# Side-chain changes in a nanobody designed against RPN3

The target is the PCI domain of the 26S proteasome regulatory subunit RPN3 from Saccharomyces cerevisiae.

Target sequence: ARYFFYLSKINAIQLDYSTANEYIIAAIRKAPHNSKSLGFLQQSNKLHCCIQLLMGDIPELSFFHQSNMQKSLLPYYHLTKAVKLGDLKKFTSTITKYKQLLLKDDTYQLCVRLRSNVIKTGIRIISLTYKKISLRDICLKLNLDSEQTVEYMVSRAIRDGVIEAKINHEDGFIETTELLN

Starting nanobody, numbered sequentially along the chain: QVQLVESGGGMVQPGGSLRLSCAASGFTLYDYELSWVRRAPGKGPEWVSTIIIKYNYTSYADSVKGRFTISRDNAKNTLYLQMNSLKPEDTALYYCTAEPIFRSWSPDEPDEYWGQGTQVTVSS

In silico complex, binder last:
Amino acid sequence: ARYFFYLSKINAIQLDYSTANEYIIAAIRKAPHNSKSLGFLQQSNKLHCCIQLLMGDIPELSFFHQSNMQKSLLPYYHLTKAVKLGDLKKFTSTITKYKQLLLKDDTYQLCVRLRSNVIKTGIRIISLTYKKISLRDICLKLNLDSEQTVEYMVSRAIRDGVIEAKINHEDGFIETTELLN
Amino acid sequence: QVQLVESGGGMVQPGGSLRLSCAASGFTLYDYELSWVRRAPGKGPEWVSTIIIKYNYTSYADSVKGRFTISRDNAKNTLYLQMNSLKPEDTALYYCTAEPIFRSWSPDEPDEYWGQGTQVTVSS
């Protein structure tokens, strides 16, 4: 079980989340489900949550209500909520509030990676809500530092197919692309 | 209705102590994540401390660790922040906040509830 846990972590660090997911599922399946392995199962579920979120998946609420897991998974529940809602304020506050626990869990660096997932979700929600919106308004809604950061993140979202929009760089707004036909 | 009312702020000299109170009504402290947040002049909000009674969990910002202690009195439904060794940098408006543990992912309700704040001024 520990062998698969470490393989999962290595692959997640190396950005191979699909392989990391296979290994963490195997680690959880092979672990005994008794009181002696509770700590390992808690640690494995923490890593599993991180991997699912990084893959773009949202764990169900029932995952967080598992027997003997509610306390240990609480920081990861808040991270999941932030990613699901695209709420960068919630994300940042959660990282700050639980930093010591995330460092102790050895998941801090993986959790910090989720910032880009939060921003992408926030951009997608905005694109579904507005036909046209200024980069400044996006900054305010997502609590980002600069319009340049917003412009970069929106450009990446367009490139990656997260949203269908055009950036008007001169006037500082985005406009969703109309379907032709 | 949920209400949070802070009190206990005031003026104090550097090195002094204050104890802030946050009286809660409309809910029991046990089922909520409870936090202190402060806003210094000209700055955005800064998280200070969190307590989760149900899970016996407390945490502190690095800037206050060892000097501030979060606590509660369940009988009075009141949250406290004991602030020792106060510095001019601790000058701020202090708020208490409450967020339900594991509530629905609904956009219809606020993510957290806030009090009106209580002013703490540490004069040099």

Every structure and effect described here comes from computational prediction, with nothing measured in the lab.

## 1. L29F, Y55F and R103K

Predicted binding after L29F, Y55F and R103K is on par with that of the starting design, which remains the parent. In CDR2, F55 gives up the tyrosine's hydrogen bond and packing with target Q70 but stays against K71 and L74. In CDR3, K103 keeps the backbone hydrogen bond to target Y77, while CDR1 position 29 has no lasting contact either way.

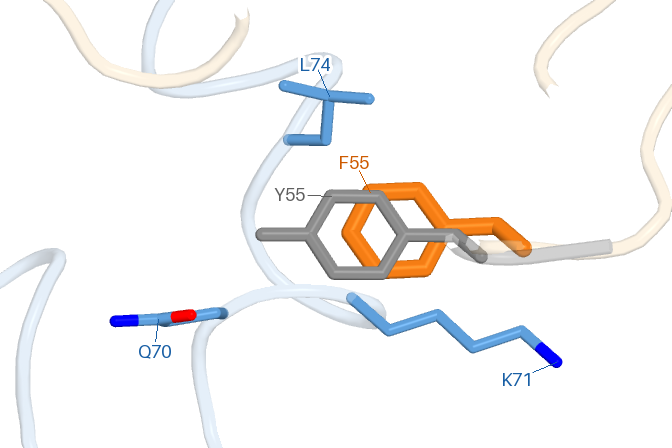
Y55F beside target Q70, K71 and L74, with the old side chain gray, the new one orange and target residues blue. The close-ups each come from a single predicted structure, whose polar contacts are dashed; a bond that most other predictions lack is treated as absent in the text.

## 2. I52V

With I52V, the binder's modelled hold on the target tightens. The CDR2 isoleucine only grazes target L74 and Y98, whereas valine settles against L74, and binder E33 gains a salt bridge to target K97. The smaller side chain may let the surfaces seat more closely. This candidate becomes the parent.

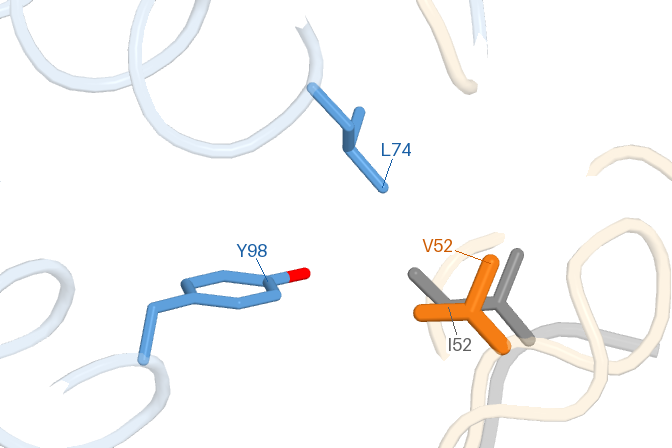
I52V with target L74 and Y98.

## 3. Y55D

If the binder acquires Y55D, the complex is expected to be far less stable. The tyrosine lies across target Q70, K71 and L74, and with aspartate there is no reliable pose. A short, charged group is probably a poor substitute for a ring covering a leucine and the aliphatic stem of a lysine.

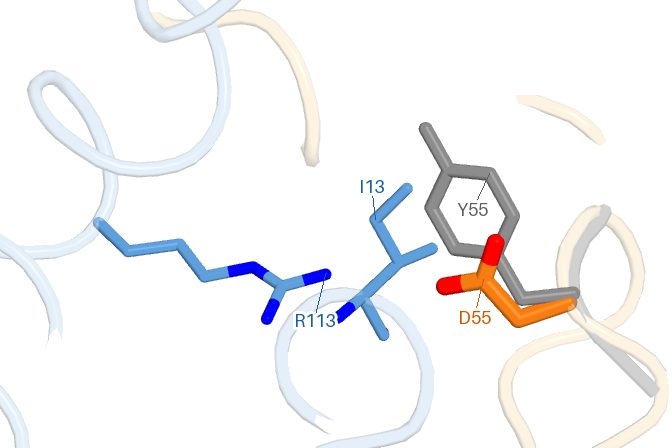
Y55D with target I13 and R113, the parent laid onto the new pose.

## 4. E33S, K54H and F102N

Once E33S, K54H and F102N are made, the binder is predicted to grip more loosely than the parent, in a shifted pose. In CDR3, F102 nestles among target F64, H65, Q70, L74 and Y77, while asparagine merely brushes Q70 and K71. In CDR1, S33 keeps the hydrogen bond to target Y98 but loses the links to H78 and K97. Binder H54 comes to rest on target K71. The lost ring and charge are plausible costs, though this candidate cannot separate the three changes.

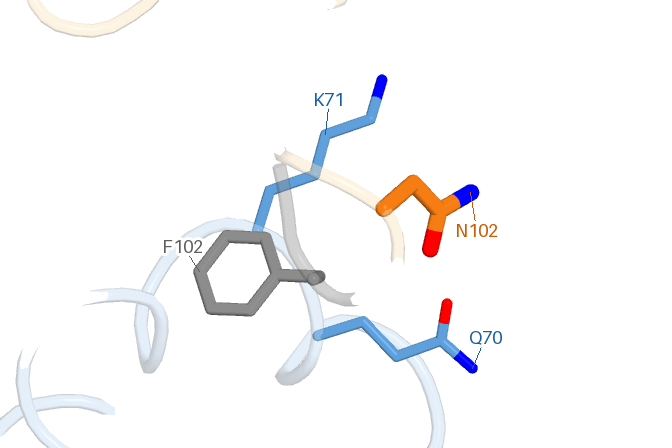
F102N with target Q70 and K71, the parent overlaid on the new pose.

## 5. K54H

Under K54H alone, computed affinity moves downward. The CDR2 lysine hardly reaches target Q70, whereas histidine packs and hydrogen-bonds with K71. Meanwhile binder E33 loses its bonds to target H78 and K97, and binder Y55 leaves target L74. The new contacts seem to come at the expense of more valuable ones.

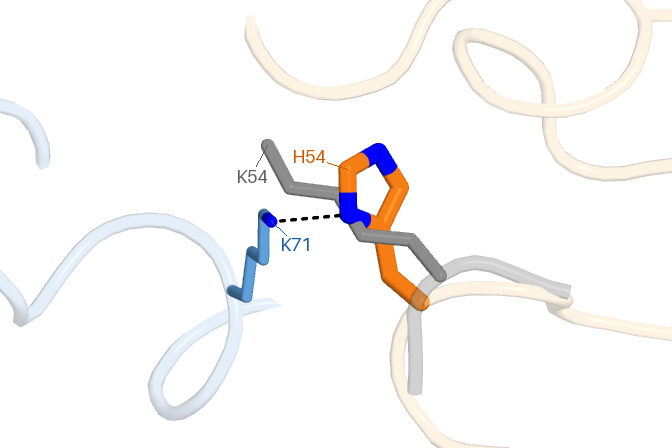
K54H with target K71, the parent laid onto the new pose.

## 6. T50Q

Next is T50Q, and predicted affinity probably worsens. Both side chains at this CDR2 position lean on target K97, and glutamine adds a hydrogen bond to Y98. However, binder E33 loses its salt bridge to target K97, perhaps because the longer side chain crowds the pair.

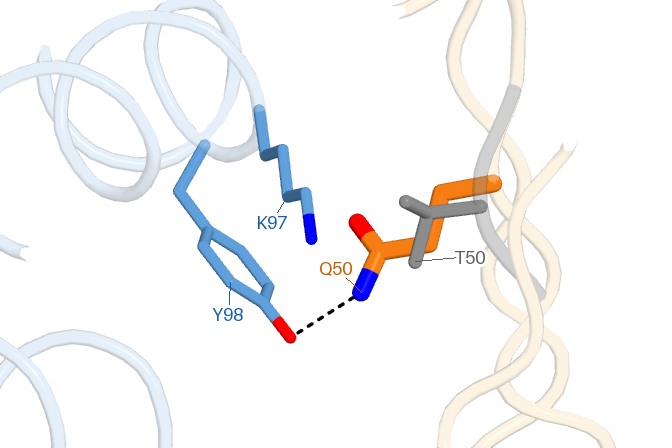
T50Q with target K97 and Y98.

## 7. R103P

Modelled binding after R103P is worse than the parent's. The backbone hydrogen bond to target Y77 disappears, and proline sits against H65 and Q70 instead. Its binder neighbour F102 moves from target Q70 and L74 to L61, which suggests that proline reshapes this version of CDR3 unfavorably.

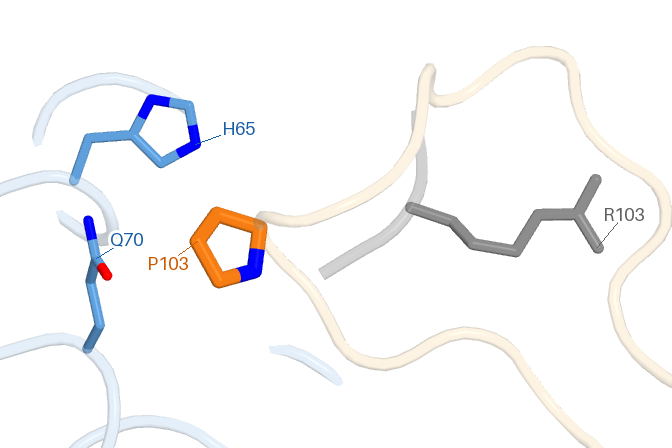
R103P with target H65 and Q70, the parent superposed on the new pose.

## 8. T50D

With T50D, the predicted hold loosens greatly. Threonine rests against target K97, so an acid might look like a natural partner, yet the candidate cannot be placed with confidence. One possible reason is the cost of burying another carboxylate near binder E33, which already pairs with that lysine.

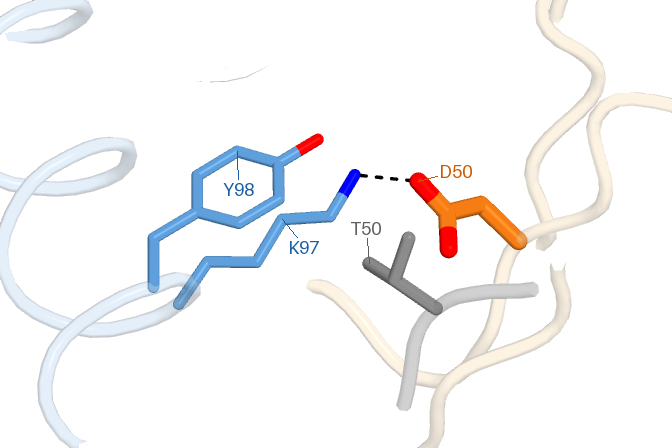
T50D with target K97 and Y98.

## 9. Y55F, P100E and I101L

Given Y55F, P100E and I101L together, the complex is expected to be more stable. Binder F55 preserves the tyrosine's contacts, and E100 just reaches target Y77 where proline had no lasting partner. Binder L101 packs against target L74, which isoleucine only skimmed, and binder F102 gains backbone hydrogen bonds to target H65 and Y77. A better-seated CDR3 is a reasonable reading, although no change is isolated. All three pass into the new parent.

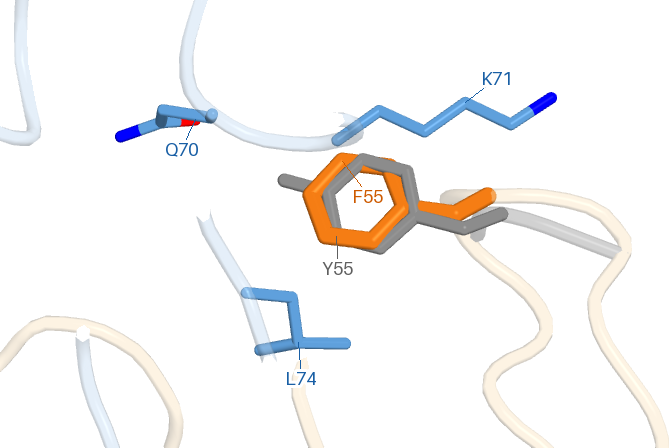
Y55F with target Q70, K71 and L74.

## 10. D108S

Once D108S is made, the binder is predicted to grip about as tightly as the parent, and the change is not kept. This CDR3 position makes no persistent contact with either side chain. Binder F102 loses its backbone hydrogen bond to target H65, apparently at little cost.

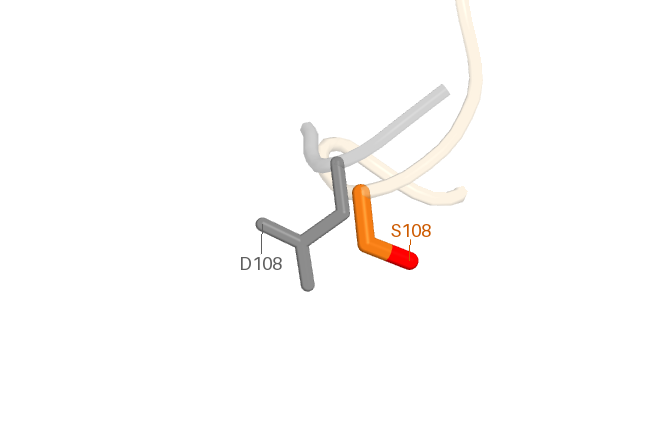
D108S, with no target residue near enough to draw.

## 11. V52I, L101I and R103P

Under V52I, L101I and R103P, computed affinity is essentially unmoved, so the parent stays. Binder position 52 trades target L74 for Y98, while binder I101 remains on target L74 and adds a backbone hydrogen bond to H78. This time P103 keeps the backbone bond to target Y77 and lies against Y77 and H78, though binder E33 lets go of that histidine. Set beside candidate 7, this suggests that the proline's effect depends on the residues around it.

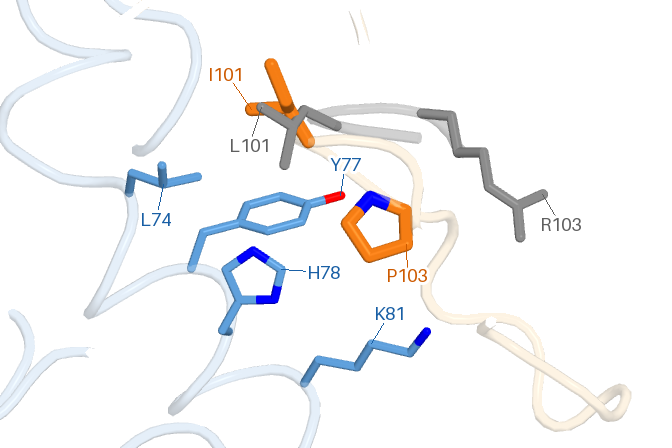
R103P and L101I with target L74, Y77, H78 and K81, the parent laid onto the new pose.

## 12. P107S

The change here is P107S, and predicted affinity improves. Neither residue has a steady target contact. Binder E99 even loses a salt bridge to target K81, and binder F102 its backbone bonds to target H65 and Y77, so the contacts do not explain the gain. Removing the proline may ease strain in CDR3. S107 is carried forward in the new parent.

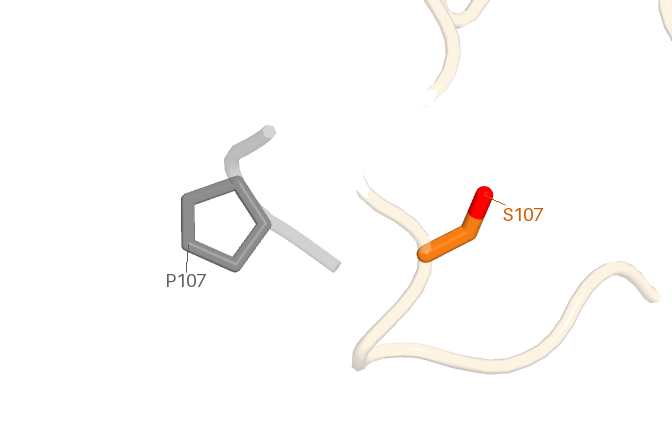
P107S, with the parent overlaid on the new pose and no target residue near enough to draw.

## 13. F55E

Predicted binding after F55E is far worse than the parent's. Glutamate still lies along target K71 and L74, but loses the packing with Q70 and the backbone hydrogen bond to K71. Together with Y55D, this implies that the site prefers a broad, uncharged ring to an acid, despite the nearby lysine.

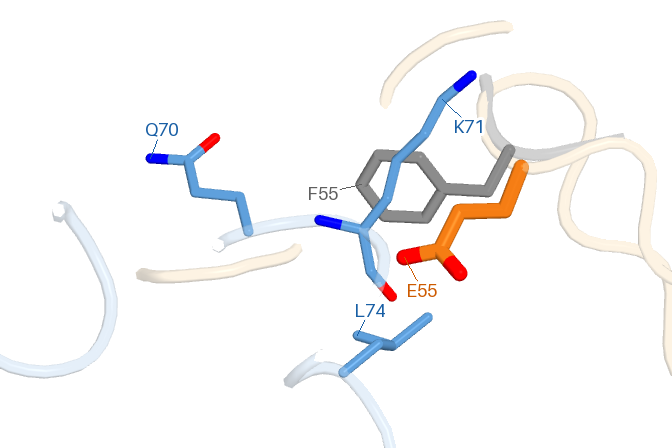
F55E with target Q70, K71 and L74.

## 14. E99Q

With E99Q, the modelled hold loosens. The CDR3 glutamate forms a salt bridge with target K90, whereas glutamine makes only glancing contact with H78 and K90. The two side chains are nearly the same size, so the charge is most likely what matters.

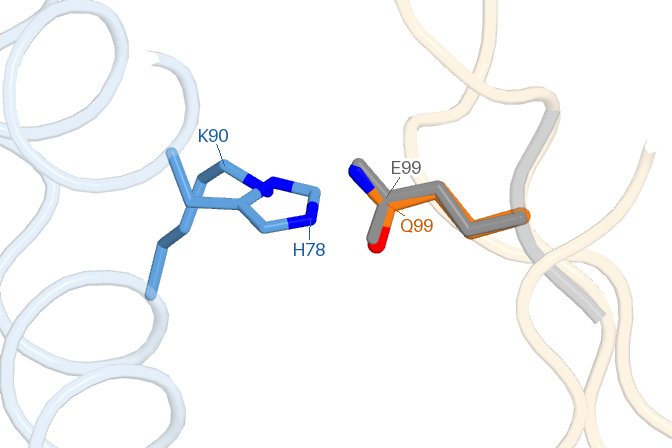
E99Q with target H78 and K90.

## 15. S59T, W105M and E112K

If the binder takes on S59T, W105M and E112K, the complex is expected to be less stable. In the parent, W105 of CDR3 spreads over target L61, F64, Y77, T80, K81 and K84, while binder S59 and E112 engage the backbone and charge of target K97, respectively. The candidate docks differently: its T59 has no steady partner, its M105 meets target F91, T92, I95 and V112, and its K112 meets target Y152. Losing the large ring or reversing the charge could each contribute, but no single change can be blamed.

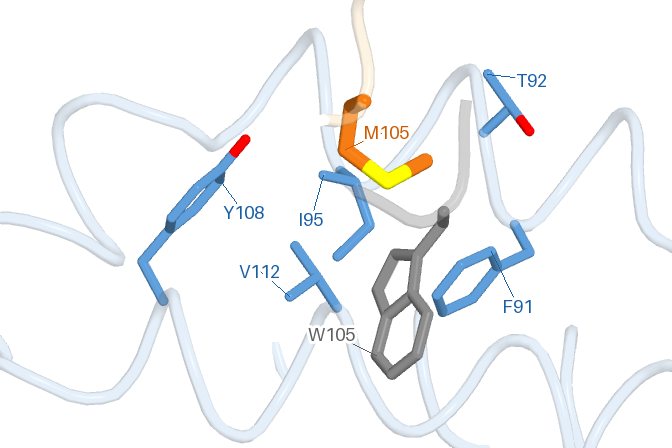
W105M with target F91, T92, I95, Y108 and V112, the parent laid onto the new pose.

## 16. Y57L

Once Y57L is made, the predicted grip is about as tight as before, and the parent is retained. The CDR2 tyrosine hydrogen-bonds to the backbone of target K97 and covers target Y98 and L101, while leucine turns to target K71. Binder S59 and E112 also lose their bonds to target K97. A new salt bridge from binder E99 to target K81 may compensate, or the lost contacts may contribute little.

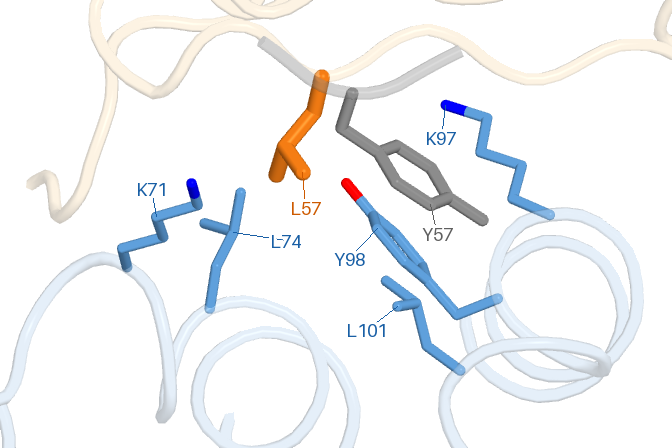
Y57L with target K71, L74, K97, Y98 and L101.

## 17. E33Q, V52F and R103M

Under E33Q, V52F and R103M, computed affinity falls steeply, and no trustworthy pose emerges. Glutamine removes the charge that pairs with target K97, and phenylalanine adds bulk where valine fits against target L74. Methionine could in principle keep the backbone bond to target Y77, but the individual effects remain unresolved.

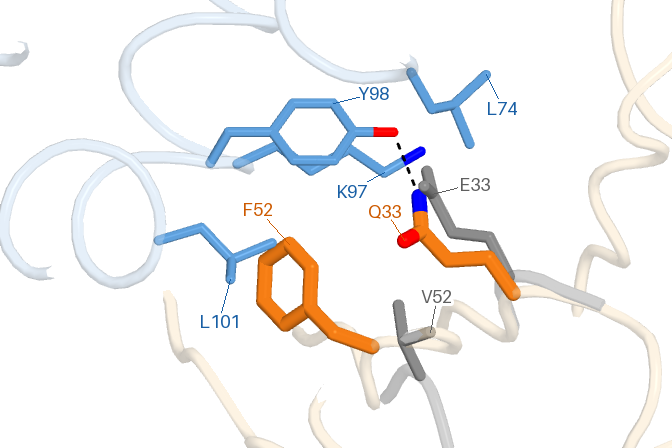
E33Q and V52F with target L74, K97, Y98 and L101, the parent superposed on the new pose.

## 18. E33W

Next is E33W, and predicted affinity worsens sharply. The glutamate ties together target H78, K97 and Y98 through hydrogen bonds and a salt bridge. With tryptophan, the binder's placement becomes uncertain, presumably because the bulky, neutral ring neither fits the space nor replaces those polar links.

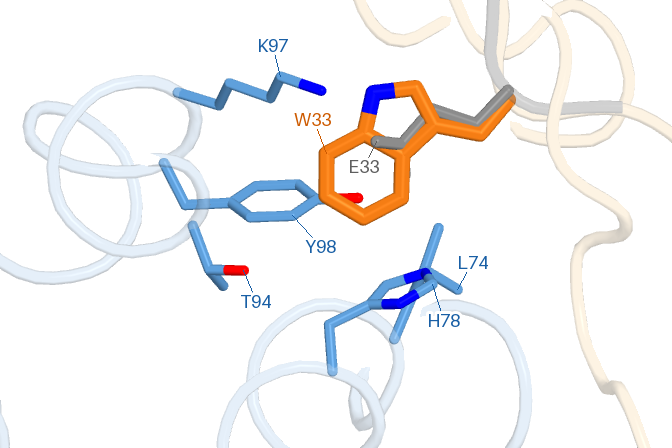
E33W with target L74, H78, T94, K97 and Y98.

## 19. R103K

Modelled binding after R103K is on par with the parent's, and arginine stays. Both residues hydrogen-bond to target Y77 through the backbone, an interaction that should be fairly indifferent to swapping one long, basic side chain for another.

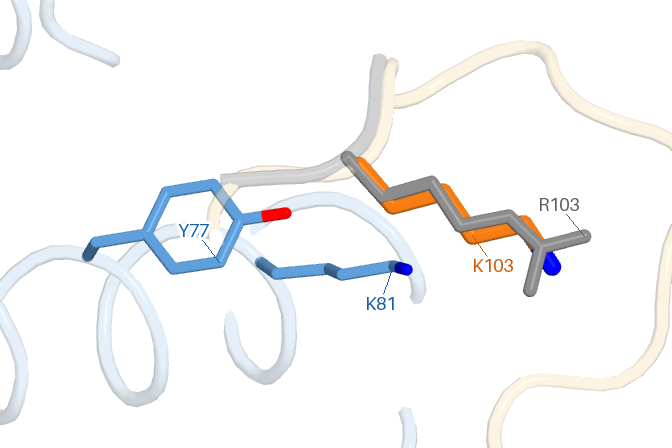
R103K with target Y77 and K81.

## The resulting design

The best design is candidate 12, which carries I52V, Y55F, P100E, I101L and P107S. It is predicted to bind far better than the starting nanobody, with a confidently modelled interface.

Final sequence: QVQLVESGGGMVQPGGSLRLSCAASGFTLYDYELSWVRRAPGKGPEWVSTIVIKFNYTSYADSVKGRFTISRDNAKNTLYLQMNSLKPEDTALYYCTAEELFRSWSSDEPDEYWGQGTQVTVSS

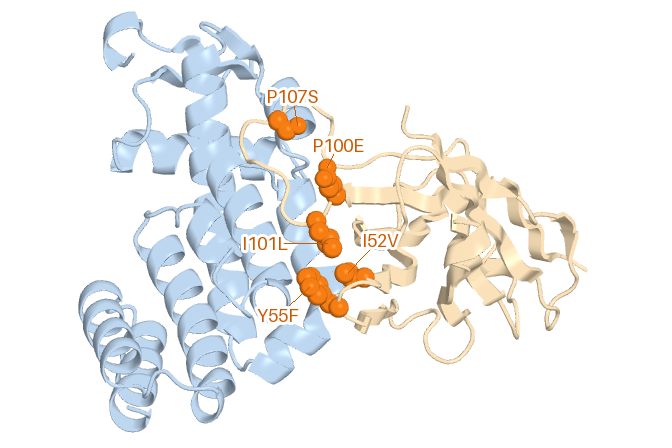
The whole final complex, with the target pale blue, the binder pale orange and side chains that differ from the start as orange spheres.

## What this target wants from a binder

The predictions favor nonpolar cover for the helical surface around target L74 and Y77. Binder V52, F55, L101 and F102 converge on that leucine, with a compact side chain preferred at 52 and either phenylalanine or tyrosine at 55. Binder F102 and W105 both cover target F64 and Y77. These rings look worth keeping, although each was replaced only alongside other changes.

They also favor well-placed acids facing the target's lysines. Binder E33 links target H78, K97 and Y98, and binder E99 pairs with target K90, where even a neutral amide falls short. Binder D111 and E112 add salt bridges to target K81 and K97, though neither was tested alone.

There is more freedom at binder positions 57 and 108, and at 103 so long as the backbone still reaches target Y77. Serine is preferred to proline at binder position 107, even without a steady contact.

The changes to avoid in the binder are acids at 50 or 55, tryptophan at 33, histidine at 54 and probably glutamine at 50. In these models, a nearby lysine is not enough to justify an acid, and a new hydrogen bond does not appear to pay if it disturbs the network around binder E33.